# Nanobody mutations against a FeoA-like domain protein

The target was the ferrous iron transporter FeoA-like domain-containing protein from unclassified *Candidatus* Epulonipiscium.

Target sequence, possibly a single domain: MLYDVPDNQVYRIIAAPNVALLNAIGIFKGQEVLKKATYKHGGPVLVEIESREVAIGKDFATQITVEKSN

Starting nanobody, numbered sequentially like the target: QVQLQESGGGLVQAGDSLRLSCAASGRTSSISAMGWFRQAPGKEREFVAASQLGETYRDSVKGRFTISRNNAKNTVYLQMNSLKPEDTAVYYCVAADKIIIDPDWDPELLDYWGQGTQVTVSS

The predicted pose of the binder on its target:
């Protein structure tokens, strides 16, 4: 899950919740994301998608399945 | 650095309308989200509304409050209609250098905070 994987690496999204806002910012199957940071105390994760920074809440980040990108 | 300046607070009666404004200055080109939090006496700060890719509202204000944004002026507005005594709070303008997708609207995600403007709604 995106929440659980190491920071500072690029991942490819395998599955994500079908939520319009996530799709609009590029969180969908096949998209690559850079996981930049995890906020303290189990807070949101910070990712970069096509040069945009996006903070994703823990609840969504635990529902996004990723694999390490080559 | 970004500074946020709120205006438009005041004392009104229940059912009245009020419009808040917030102007951003400084390094504003990286601002992706602008919005409003509020804090009633003895309560924690709570999310009210945000404008980023679209508009998001706290459920208790949906249909009564409208957020709008003028990017050319780096200004966000909150139109508050049908005000209720429970809307009484200090309203804070907030902004972030990132898009926020967090249903809980953790205040930690907001990079910049204004000083707050008092809104008092009497019955």

All structures and outcomes below came from computational prediction, and real binding may differ.

## Trial 1: D106Y

Binder Asp106, in CDR3, only grazed target Pro44. With tyrosine in its place, the design ranked level with the starting nanobody, which remained the reference, or best design so far. The ring lay against target Gly43 and Pro44, and binder Asp102 also reached Pro44, but binder Leu109 lost target Ala55. These changes may have offset one another.

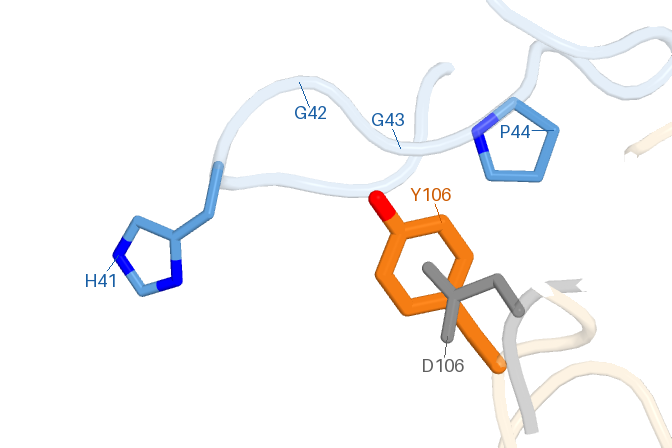
D106Y beside target Gly43 and Pro44, with the old side chain in gray, the new one in orange and target residues in blue. The close-ups each come from a single predicted structure, whose polar contacts are dashed; a bond that most other predictions lack is treated as absent in the text.

## Trial 2: I100L/L109Y

In the binder's CDR3, Ile100 brushed target Ala55, while Leu109 rested on target Tyr39, Pro44 and Ala55. The double mutant came out far behind in the prediction and was dropped. It had no reliable bound position. Tyrosine may have crowded the site, or the shifted branch of leucine may have disturbed the loop, but the effects could not be separated.

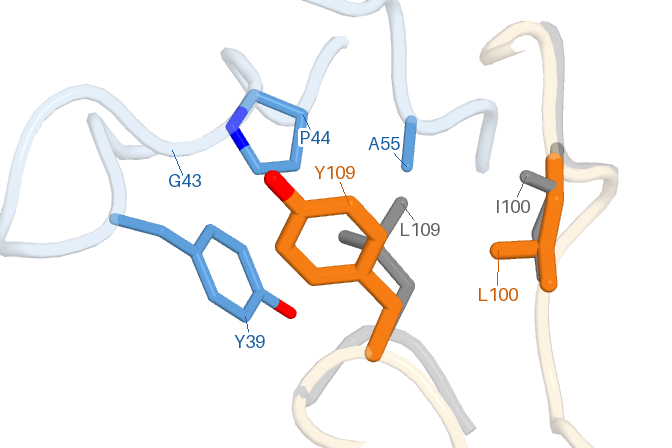
I100L/L109Y with target Tyr39, Gly43, Pro44 and Ala55.

## Trial 3: L53M

Binder Leu53, in CDR2, lay against Ile25 on a target helix. Methionine left the modelled interaction about as strong, and the reference stood. The longer side chain touched target Leu21 and Ala24 as well as Ile25, and binder Asp102 met target Pro44. Either hydrophobic residue apparently suited this helical surface.

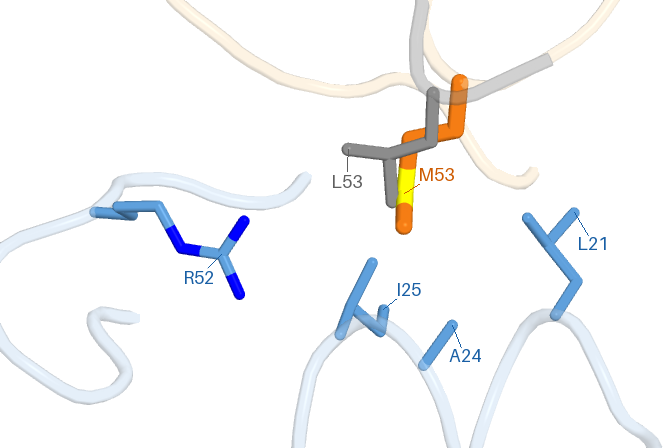
L53M near target Leu21, Ala24 and Ile25.

## Trial 4: I101T

Binder Ile101, in CDR3, sat among target Leu21, Leu22, Ile25, Val54 and Phe60, and its backbone hydrogen-bonded to those of target Ala55 and Gly57. The threonine variant ranked far lower and was rejected. It could not be placed on the target with confidence. Threonine keeps the branched shape but is smaller and carries a hydroxyl, probably a poor match for this nonpolar pocket.

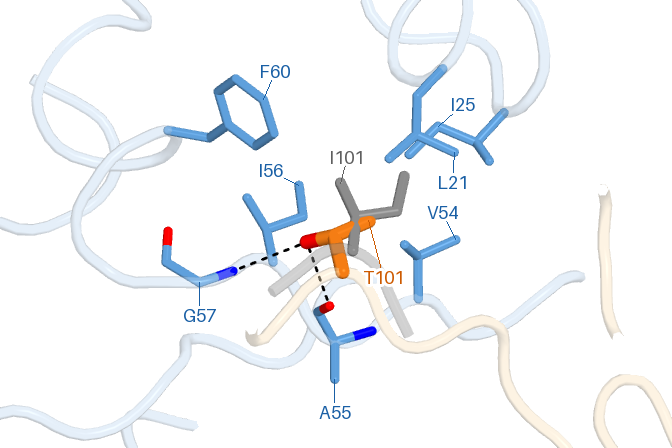
I101T among target Leu21, Ile25, Val54 and Phe60.

## Trial 5: Y57L

Binder Tyr57, in CDR2, had no consistent contact with the target. Leucine made no appreciable difference to the ranking and was not kept. It also stayed clear of the target, which likely explained the tolerance. Binder Glu108 lost its contact with target Tyr39 at no evident cost.

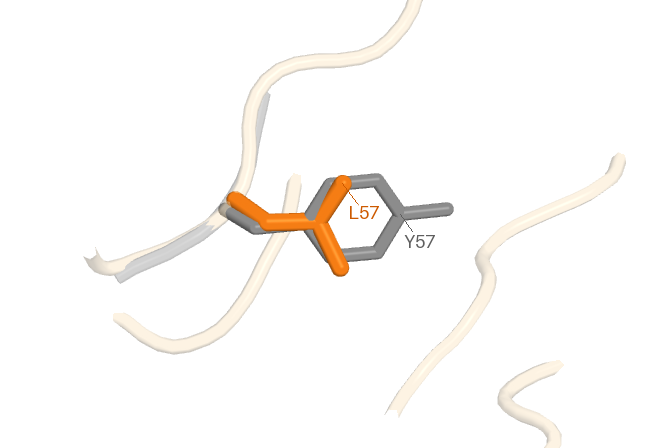
Y57L, with no target residue close enough to be drawn.

## Trial 6: I101S

Serine replaced binder Ile101, which occupied the pocket between the target's helical residues and Val54. The modelled interaction became far weaker, and isoleucine was retained. No dependable complex emerged. Serine and threonine can both form the same backbone hydrogen bonds as isoleucine, so the pocket seemed to need hydrophobic bulk as well.

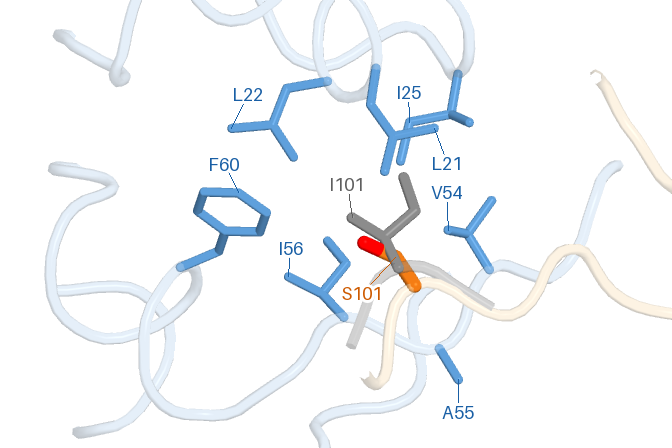
I101S surrounded by target Leu21, Leu22, Ile25, Val54 and Phe60.

## Trial 7: L109P

Binder Leu109, which contacted Tyr39, Pro44 and Ala55 on the target's strands, was changed to proline. This design came out ahead in the prediction and became the reference. Proline kept the same partners, while binder Asp106 settled against target Pro44 and binder Leu53 lost target Ile25. The compact ring may have fitted this surface better, or restrained CDR3 in a favorable shape.

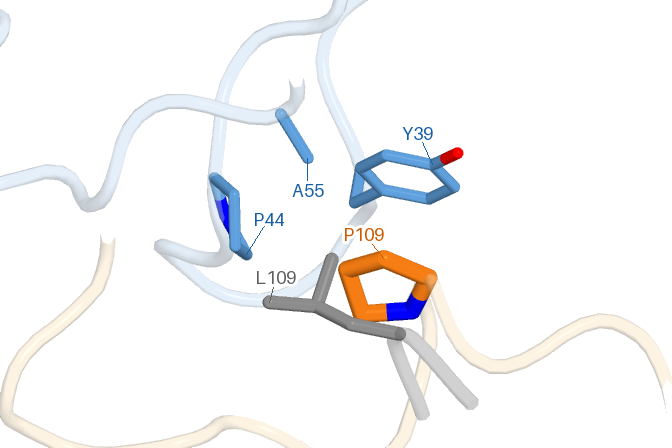
L109P against target Tyr39, Pro44 and Ala55.

## Trial 8: E108A

Binder Glu108, in CDR3, leaned on target Tyr39. With alanine there, the modelled interaction grew stronger, and E108A joined L109P in the reference. Alanine still touched Tyr39, so the contacts alone did not explain the gain. A methyl group may have served beside the aromatic ring without the cost of partly shielding a charge from water.

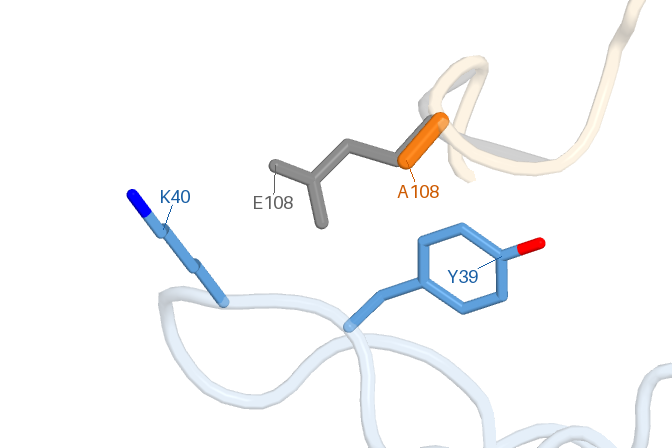
E108A beside target Tyr39 and Lys40.

## Trial 9: I100Y

Binder Ile100, in marginal contact with target Ala55, was replaced by tyrosine. The variant ranked far below the reference and was discarded. This was despite firmer contacts, with the ring on target Pro44 and Ala55 and binder Leu53 back on target Ile25. Isoleucine's beta-branched shape may have supported the loop, which would also fit the result for I100L/L109Y.

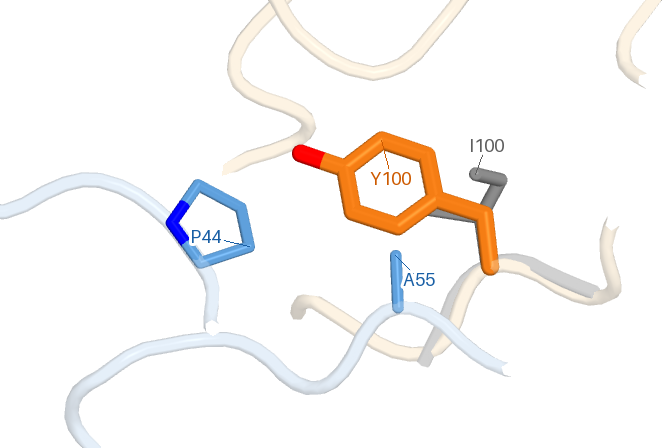
I100Y next to target Pro44 and Ala55.

## Trial 10: T56E/I99Y

Binder Thr56, in CDR2, made no lasting target contact. Binder Ile99, in CDR3, touched target Val54 and formed backbone hydrogen bonds with target Glu53 and Ala55. The double mutant ranked higher, and both mutations entered the reference.

Binder Tyr99 preserved these interactions and extended to target Ile25, whereas binder Glu56 only skimmed target Leu21. Binder Leu53 regained Ile25, and binder Lys98 lost Ala55. The aromatic ring may have covered more hydrophobic surface between helix and strand, but neither mutation was tested alone.

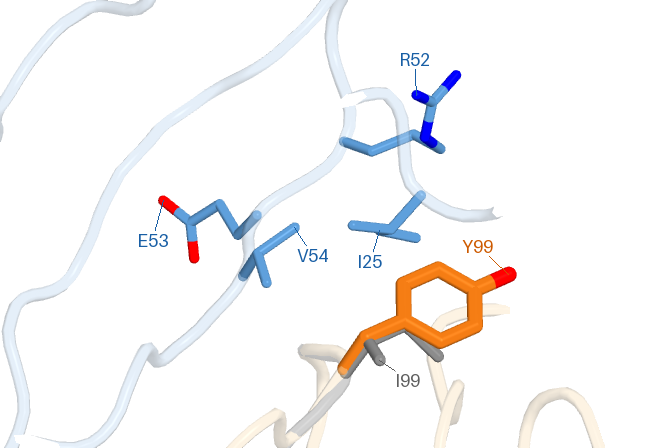
I99Y with target Ile25, Arg52, Glu53 and Val54.

## Trial 11: Y99S

Binder Tyr99 spanned target Ile25 and Val54 while its backbone paired with the target strand. Serine put the design far behind in the prediction, so tyrosine stayed. The variant had no trustworthy binding geometry. A short polar side chain probably could not provide the nonpolar cover that isoleucine and tyrosine both offered.

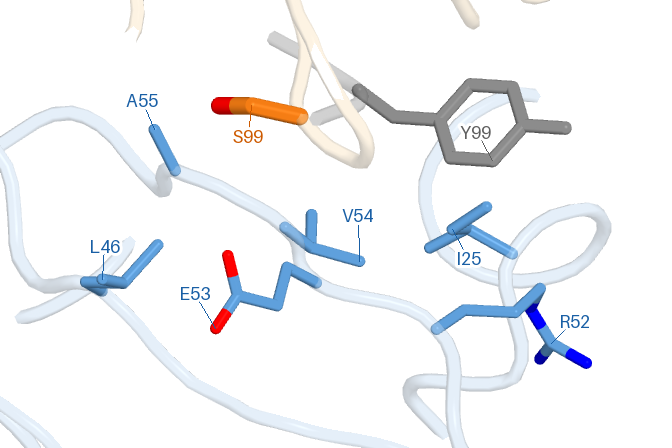
Y99S laid onto the earlier design's pose, near target Ile25, Glu53, Val54 and Ala55.

## Trial 12: D106Y

D106Y was tried again, now with binder Asp106 resting on target Pro44. The ranking was again essentially unchanged, and the mutation was not adopted. Tyrosine contacted target Gly43 and Pro44 and hydrogen-bonded to the backbone of target Lys40. That bond may merely have replaced one with water, giving little net benefit.

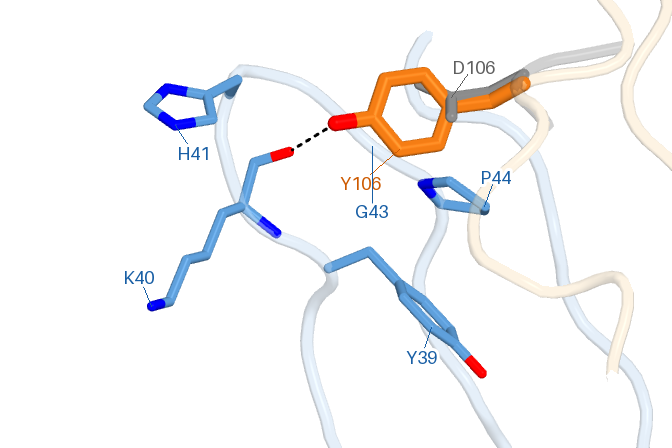
D106Y alongside target Lys40, Gly43 and Pro44.

## Trial 13: D104N

Binder Asp104, in CDR3, had no stable partner on the target. The asparagine variant came out about even in the prediction, leaving the reference in place. The new side chain made only glancing contact with target Asp59, presumably too little for the loss of negative charge to matter.

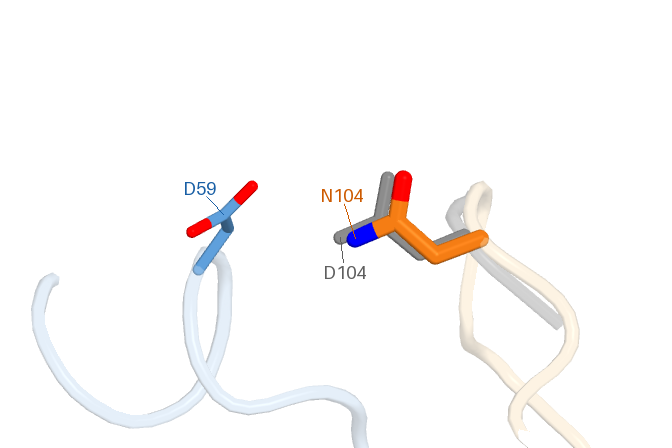
D104N near target Asp59.

## Trial 14: K98M/P109M

In CDR3, binder Lys98 lay against target Leu46 and Glu53, and binder Pro109 against target Tyr39, Pro44 and Ala55. Methionine at both positions made the modelled interaction much weaker, and neither was kept. The prediction did not settle on a credible complex. Losing a positive charge near Glu53, losing proline's rigidity, or both could have been responsible.

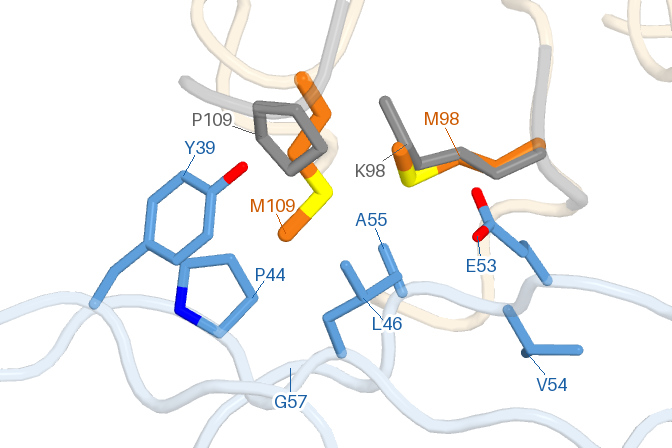
K98M/P109M with target Tyr39, Pro44, Leu46, Glu53 and Ala55.

## Trial 15: Y99G

Glycine replaced binder Tyr99, removing the side chain that covered target Ile25 and Val54. The design ranked much lower and was set aside. As with serine, its placement on the target was uncertain. Lost hydrophobic contact was the likely common cause, and glycine's flexibility may also have loosened the backbone pairing.

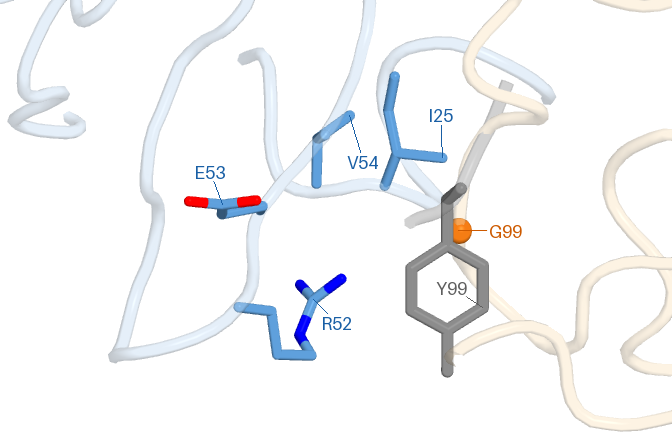
Y99G near target Ile25, Glu53 and Val54.

## Trial 16: D102S/D106R

In CDR3, binder Asp102 contacted Gly57 in a target loop, and binder Asp106 contacted target Pro44. The pair of mutations fell far behind in the prediction, and the reference was unchanged.

Binder Ser102 scarcely reached Gly57, binder Arg106 held no regular contact, and binder Ala108 lost target Tyr39. New contacts from binder Leu53 to target Ala24 and binder Lys98 to target Ala55 did not compensate. The charge shift may have reshaped CDR3, although neither mutation was isolated. Because tyrosine was tolerated at 106, losing that aspartate alone seemed an unlikely explanation.

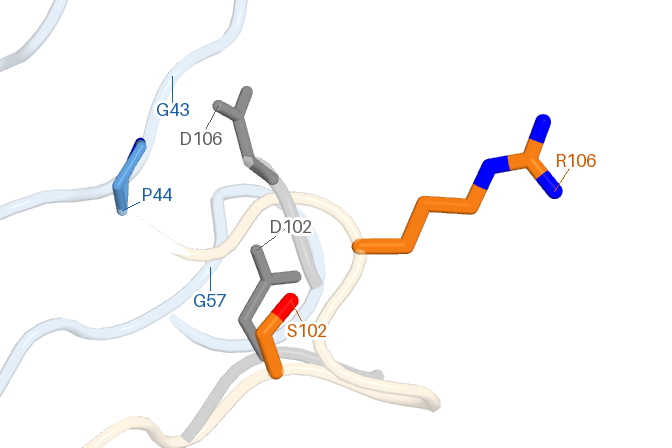
D102S/D106R with target Gly43, Pro44 and Gly57.

## Final design

The best design was the trial 10 reference, carrying T56E/I99Y/E108A/L109P. It ranked far above the starting nanobody, and its interface was predicted with confidence.

Final sequence: QVQLQESGGGLVQAGDSLRLSCAASGRTSSISAMGWFRQAPGKEREFVAASQLGEEYRDSVKGRFTISRNNAKNTVYLQMNSLKPEDTAVYYCVAADKYIIDPDWDPAPLDYWGQGTQVTVSS

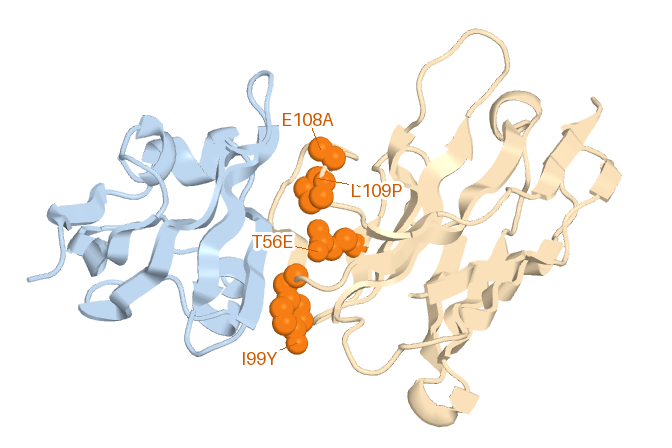
The whole final complex, with the target in pale blue, the binder in pale orange and side chains that differ from the start as orange spheres.

## What the predictions favor

The predictions favored a CDR3 that pairs its backbone with target Glu53, Ala55 and Gly57 through binder positions 99 and 101, both carrying substantial hydrophobic side chains. Isoleucine at 101 suited the pocket of target Leu21, Leu22, Val54 and Phe60. At 99, the best design used tyrosine to cover target Ile25 and Val54. Nearby, binder position 53 accepted leucine or methionine against the helix, and binder Pro103 rested on target Phe60.

Around target Tyr39 and Pro44, compact nonpolar residues were preferred, namely alanine at binder position 108 and proline at 109. Binder Lys98, Ile100 and Asp102 appeared worth keeping, although the evidence for Lys98 and Asp102 came only from double mutants.

The predictions argued against small polar residues at binder position 101, serine or glycine at 99, and tyrosine at 100. Added contacts at 53, 104 and 106 brought no clear predicted benefit, so extra contact alone was a poor guide.